# A minibinder at the strand and helix surface of a cyanobacterial acetyltransferase

A tryptophan, accompanied by phenylalanines and aliphatic side chains, marked the site studied on this GCN5-related N-acetyltransferase from Cyanophyceae. A 70-residue minibinder was mutated against it, and each variant was made from, and compared with, the running best. All structures and effects on binding came from calculation rather than experiment.

Target sequence: MIKVNFKPATLSDRPLLVQLVQEYYEFDGHCFEPDIIHSLLTEILQQPACGSLWLIQLETLPIGYVFLSLSGYSLEYRGRDAFVDELYLRSDYRGQGIGRHTIEFLKQICAILGIKALHLEVERHNVHAQTFYRRVGFVDGDRYLMTQRIESGQ

Starting binder: MSEEERRRREAEAREFARRMSEHSERERRENPGDPNALRFTVEVTPAPDAEPSPENPFKGFIFTFTPLDD

Modelled complex:
Amino acid sequence: MIKVNFKPATLSDRPLLVQLVQEYYEFDGHCFEPDIIHSLLTEILQQPACGSLWLIQLETLPIGYVFLSLSGYSLEYRGRDAFVDELYLRSDYRGQGIGRHTIEFLKQICAILGIKALHLEVERHNVHAQTFYRRVGFVDGDRYLMTQRIESGQ
Amino acid sequence: MSEEERRRREAEAREFARRMSEHSERERRENPGDPNALRFTVEVTPAPDAEPSPENPFKGFIFTFTPLDD
Repeated sequence: MIKVNFKPATLSDRPLLVQLVQEYYEFDGHCFEPDIIHSLLTEILQQPACGSLWLIQLETLPIGYVFLSLSGYSLEYRGRDAFVDELYLRSDYRGQGIGRHTIEFLKQICAILGIKALHLEVERHNVHAQTFYRRVGFVDGDRYLMTQRIESGQ
Repeated sequence: MSEEERRRREAEAREFARRMSEHSERERRENPGDPNALRFTVEVTPAPDAEPSPENPFKGFIFTFTPLDD
């Protein structure tokens, strides 16, 4: 089995992170806007209260990233909750247990920070990802996530 | 940051790594034959270009997962 490092991302990692996000968005069909992603990554990396961004590496070779977004409080879960906003592994490294190690790493971060619930969203058609997340301990919600985009005033 | 605070954060990161190692052992024991229930140890080294943060005590450390063969 491969030895895996979780390295906290820094501002110097931004060009790499932009590349990894682009790879993920191109395969997953998300719209990719590099200037916006670069600005958001800068904000995230400078504000640790927003969450933590980690490079996933084989020694020093980057193979993916994960963003643990720290939400506010949840009265339902009686404390803070968090979101796996994005978890990406380059295709050659999938199916080797690295995704499970990543989820365990995040769960332990949550436990130590006192976070009571860890959430994610997965597309309805993405049965492979759904199967993986259920296997590592996520359960389906009994509610719809409903979204209204808030347009900036101009 | 004081030397005592730095030692405290290092100790917290090492305790976190120990707990993850123990959790992986439990997961393997409880899920024999699951290829994703891997047993590993977790080691901590300082991250050379990251500063630890009071809000995120793990930001200053690299966590290395080393698998153990069954």

In the starting model, the binder's second strand paired with a target strand, through backbone hydrogen bonds from F63 to target F6 and from F65 to target V4. The long loop preceding it reached target P8, W54 and L113, while the binder's first helix lay against the target helix bearing F105, Q108 and I112.

## The long loop and the second strand

The first variant, P57→G, was predicted to weaken binding. The loop proline had rested against target L113, and with glycine the binder could no longer be placed reliably. Glycine removes a nonpolar ring and frees the backbone, and either change may have unsettled the loop.

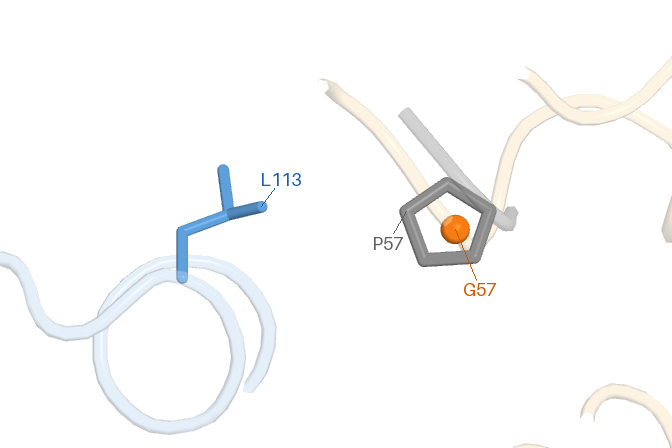
P57→G beside target L113, with the old side chain in gray, the new one in orange and the target in blue. Each close-up shows one of several predicted models, with close polar atoms joined by dashes; some don't hold up in repeat predictions, and the text doesn't count them.

The calculation disfavored A50→R. Alanine had touched target P8 from the same loop, whereas the arginine variant had no well-defined position on the target. A long, positive side chain may have been a poor match for a small contact near target K7.

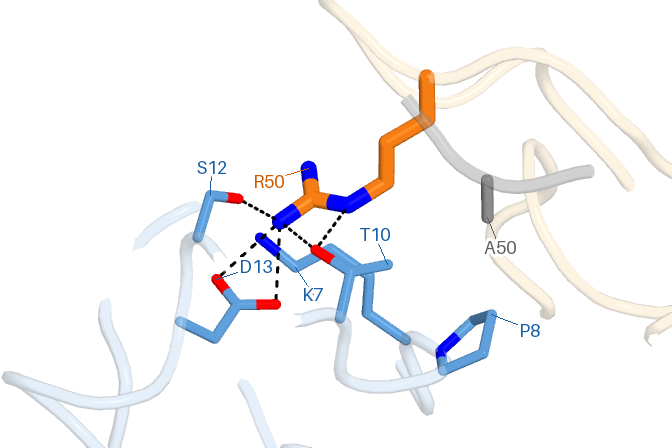
A50→R with target K7, P8, T10, S12 and D13.

For S53→F/F65→D, the predicted effect was negative. Loop residue S53 had met target P48, and strand residue F65 had nestled among target F6, H101 and F105. No dependable complex emerged. Putting a carboxylate among those rings was a plausible cost, although its effect could not be separated from that of the loop mutation.

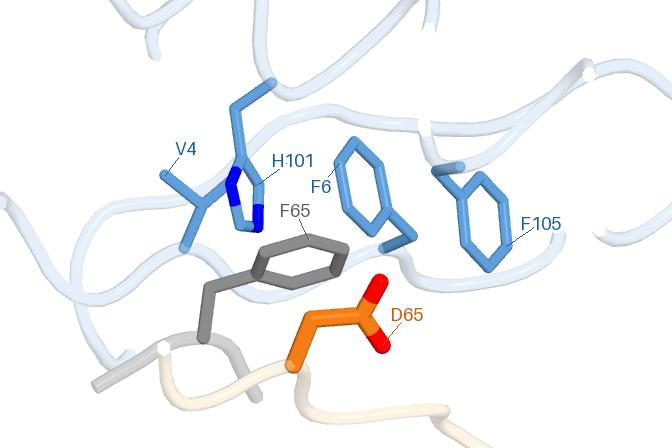
F65→D with target V4, F6, H101 and F105.

The L38→A/F58→R variant was predicted to bind worse. L38, in an earlier loop, had contacted target M1 and H101, while F58 had lain against target W54 and I112. The binding arrangement became uncertain, perhaps because one hydrophobic side chain was shortened, because the other was replaced by a charged one, or both.

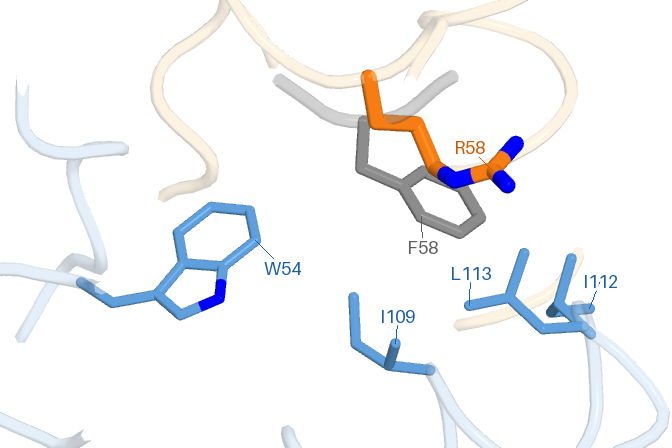
F58→R with target W54, I109, I112 and L113.

With I62→Y, the modelled interaction grew weaker. Isoleucine had sat on the second strand opposite target N5 and K7, and tyrosine left the binder without a convincing placement. A compact, β-branched side chain probably suited that spot better than a large ring.

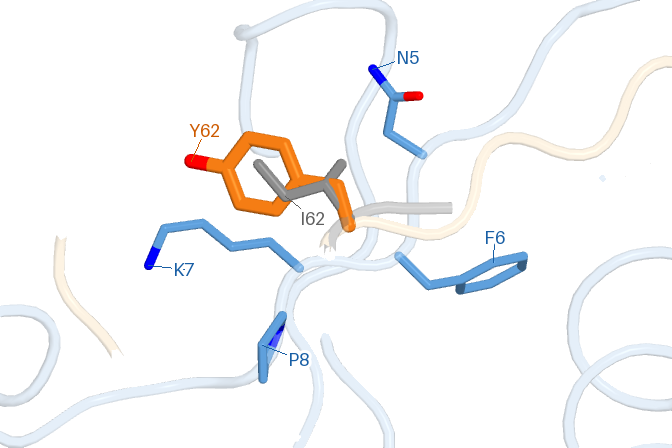
I62→Y opposite target N5, F6, K7 and P8.

The related I62→F was also predicted to weaken binding, and again no reliable complex formed. Because phenylalanine lacks tyrosine's hydroxyl, the shared result suggested that aromatic bulk beside target N5 and K7 was the difficulty.

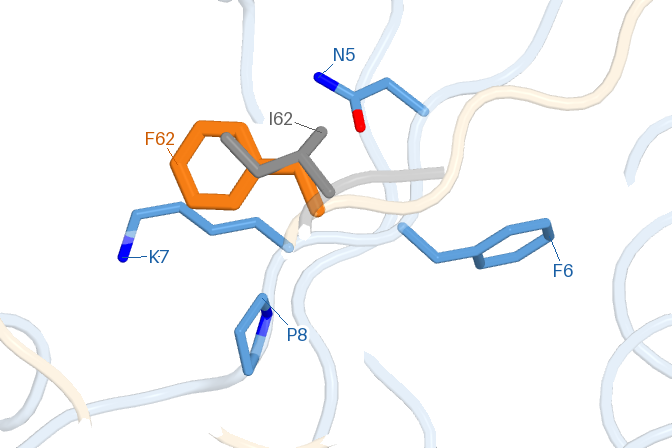
I62→F opposite target N5, F6, K7 and P8.

M20→I/I62→V left predicted binding about the same. In the binder's helix, isoleucine kept methionine's contact with target Q108, and on the strand valine still met target N5 and K7. This agreed with a preference for β-branching at position 62, but neither mutation was carried forward.

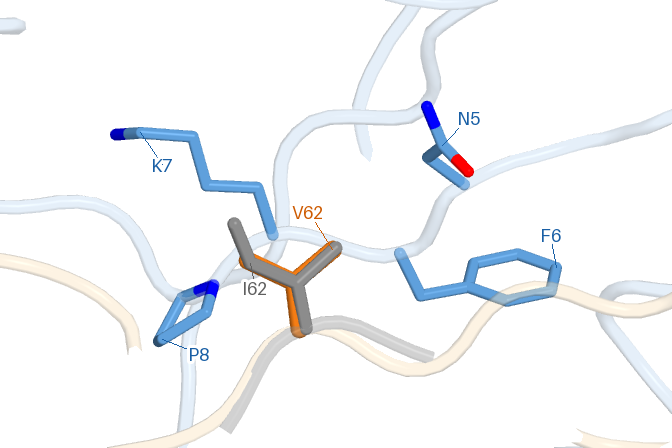
I62→V opposite target N5, F6, K7 and P8.

D49→L/F61→D had a negative predicted effect. Loop residue D49 had contacted target T10, while strand residue F61 had only grazed target F6, P8 and W54. Such modest contacts did not readily explain why the binder's placement became doubtful. F61 may have supported the binder's own fold, but neither mutation was tested alone.

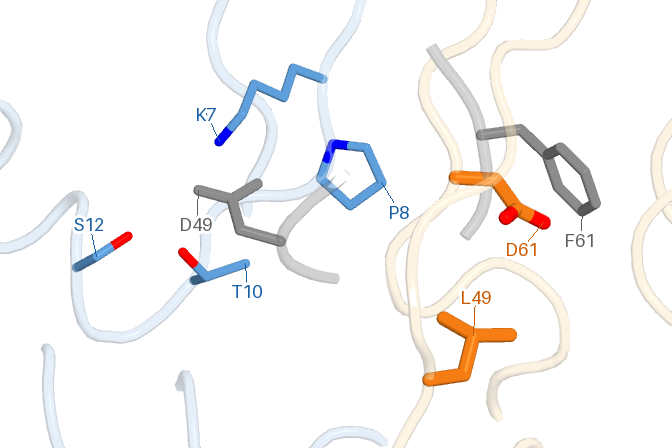
D49→L/F61→D with target K7, P8, T10 and S12.

The calculation was essentially indifferent to F65→Y. Tyrosine preserved the backbone hydrogen bond to target V4 and the contacts with F6 and H101, though not the one with F105. The added hydroxyl appeared to be tolerated without benefit, and the starting design remained the running best.

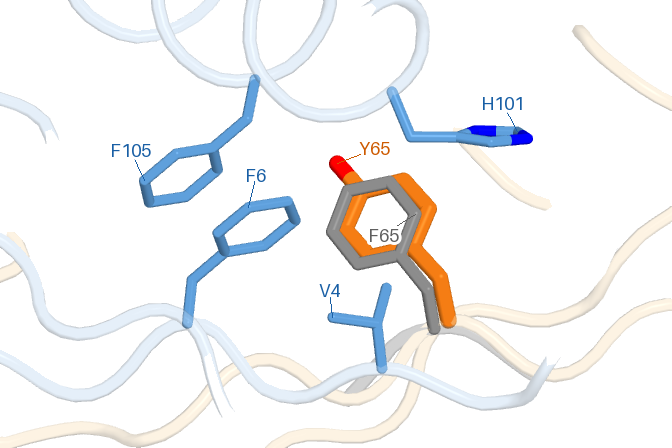
F65→Y with target V4, F6, H101 and F105.

## The first helix and the strand's aromatic residues

M20→Y/E27→R was predicted to strengthen binding and became the running best. Position 20 shifted its contact from target Q108 to E104. E27 had lacked a steady partner, but R27 formed a salt bridge with target E104, while binder T64 lost its hydrogen bond to target N5. Charge complementarity offered a reasonable explanation, although this variant alone could not apportion the gain.

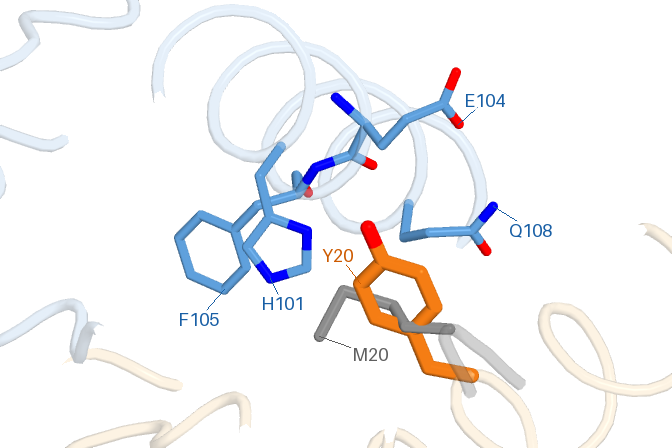
M20→Y facing target H101, E104, F105 and Q108.

On this new background, F65→V was disfavored by the calculation. Valine retained the backbone bond to target V4 and still touched F6 and H101, and hydrogen bonds appeared from binder D49 to target S12 and from binder T64 to target N5. The contacts therefore did not explain the decline; valine may simply have filled the space less fully than a ring.

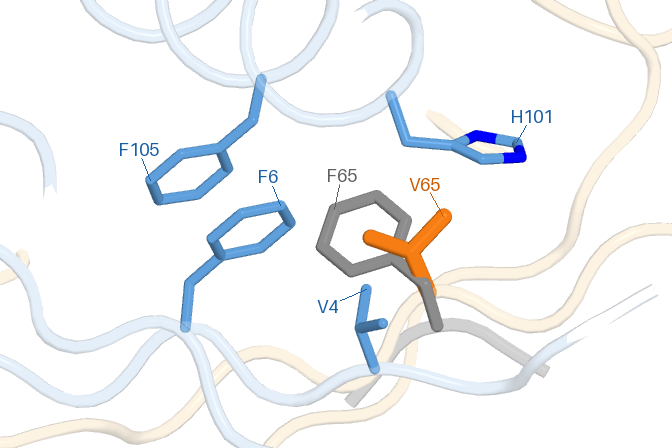
F65→V with target V4, F6, H101 and F105.

F63→W weakened the modelled interaction. Phenylalanine had joined the strand pairing at target F6 while its ring met target W54 and F105. With tryptophan, no trustworthy arrangement was found, suggesting that the larger indole did not fit among these aromatic residues.

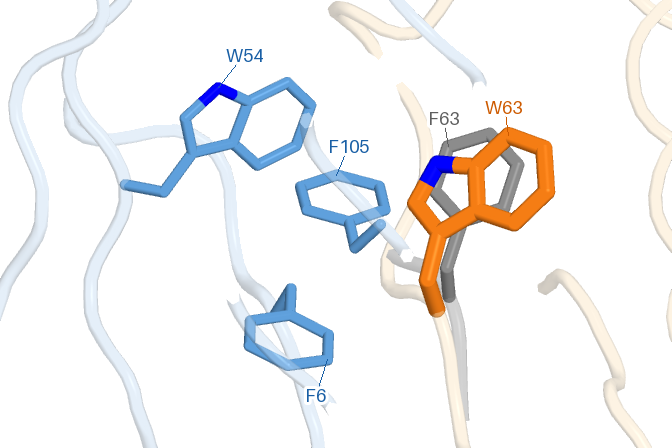
F63→W among target F6, W54 and F105.

The predicted effect of F16→N/Y20→Q was negative. On the binder's helix, F16 had contacted target F105 and Q108, whereas asparagine reached only I112. Q20 replaced tyrosine's contact with target E104 by a hydrogen bond to its backbone, and also touched Q108. Elsewhere, binder L38 moved from target M1 to R100, and binder F40 left target H101. The polar pair probably covered the target helix's hydrophobic surface less well.

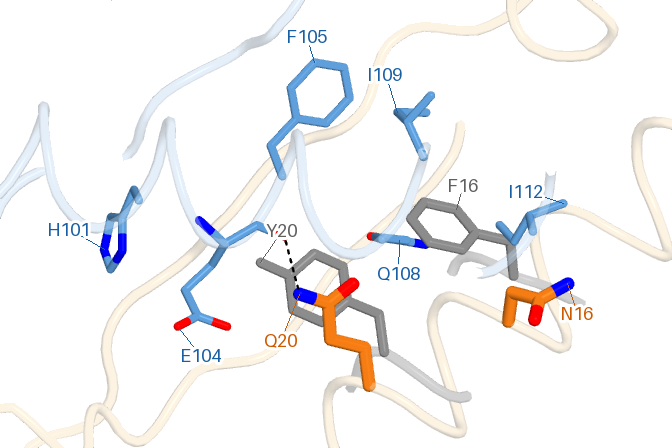
F16→N/Y20→Q facing target E104, F105, Q108 and I112.

## Loop position 56 and helix position 20

N56→D was favored by the calculation and joined Y20 and R27 in the running best. Asparagine had touched target P48 and hydrogen-bonded to its backbone. Aspartate bonded instead to target S52, and binder F16 gained contact with target I109. A carboxylate is a good acceptor for a serine hydroxyl, which may have helped seat the loop.

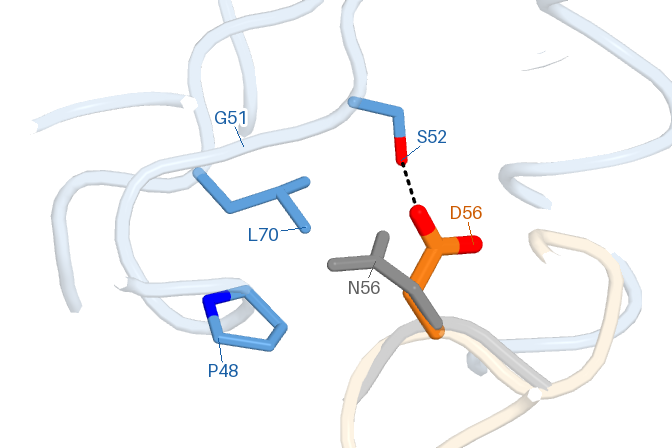
N56→D near target P48, G51, S52 and L70.

The reversion Y20→M was predicted to bind far better and was carried forward. Tyrosine had by then been contacting target E104, F105 and Q108, and methionine kept F105 and Q108. Binder N36 gained a hydrogen bond to the backbone of target R135 and a contact with V136. However, binder F16 lost target F105, Q108 and I109, and R27 approached the similarly charged target K107. These mixed changes did not account for so large a gain, though a flexible side chain may have let the helices settle together. The result also implied that R27, rather than tyrosine, had driven the earlier improvement.

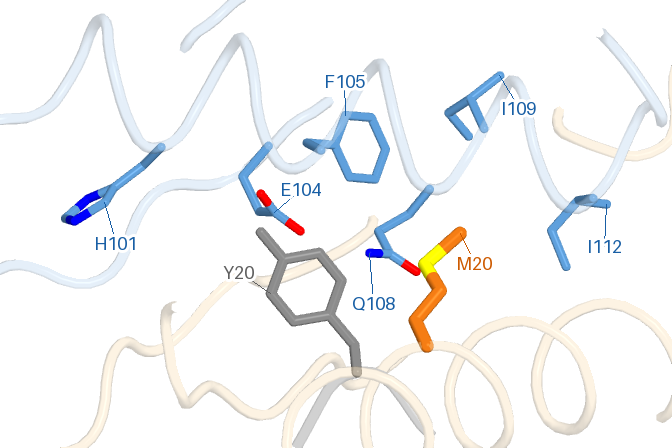
Y20→M facing target E104, F105, Q108 and I109.

With M20→F, the modelled interaction became far weaker, and methionine was retained. The ring kept target Q108 but exchanged F105 for I109 and I112. Although binder H23 gained target Q108, binder F58, F63 and F65 lost contact with target I112, F105 and E104, respectively. A rigid ring here seemed to disturb the fit well beyond its own position.

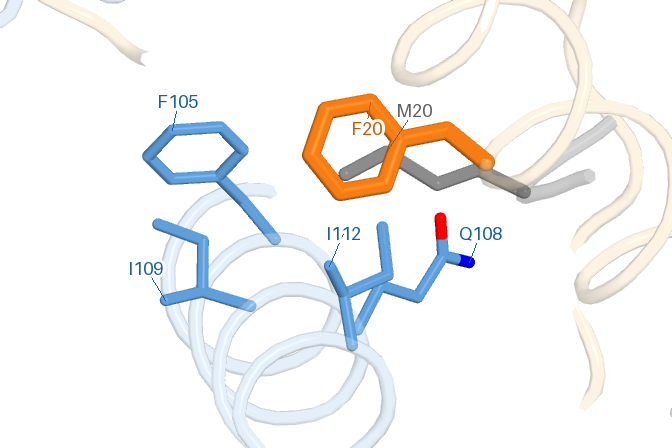
M20→F facing target F105, Q108, I109 and I112.

## The interface as a whole

The best design overall came from the Y20→M reversion. It differed from the start only by E27→R/N56→D, yet was predicted to bind far better, with a confidently modelled interface. In that model D56 lay against target P48 without the bond to S52, so the reason for its benefit remained uncertain.

Final binder: MSEEERRRREAEAREFARRMSEHSERRRRENPGDPNALRFTVEVTPAPDAEPSPEDPFKGFIFTFTPLDD

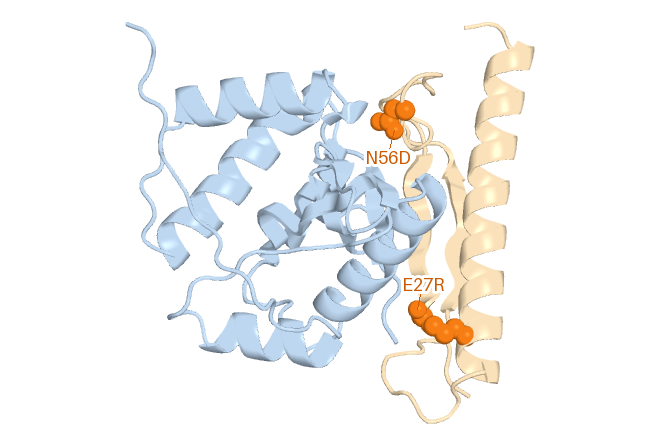
The final complex, with the target in pale blue, the binder in pale orange and the side chains introduced by E27→R/N56→D as orange spheres.

The predictions favored a binder that paired a strand with target V4 and F6 and set phenylalanines at positions 58 and 63 against target W54. They preferred phenylalanine or tyrosine at position 65 and a compact, β-branched residue at 62. On the helix, they favored flexible methionine at 20, against target F105 and Q108, and arginine at 27, opposite target E104. In the loop, they favored aspartate at 56 and the original A50 and P57.

The changes to avoid, by the same predictions, were aromatic rings at 20 or 62, tryptophan at 63, valine at 65, arginine at 50 and glycine at 57. Paired mutations also argued, less directly, against placing charged or polar side chains at 16, 58, 61 or 65, where the binder faced the target's hydrophobic surface.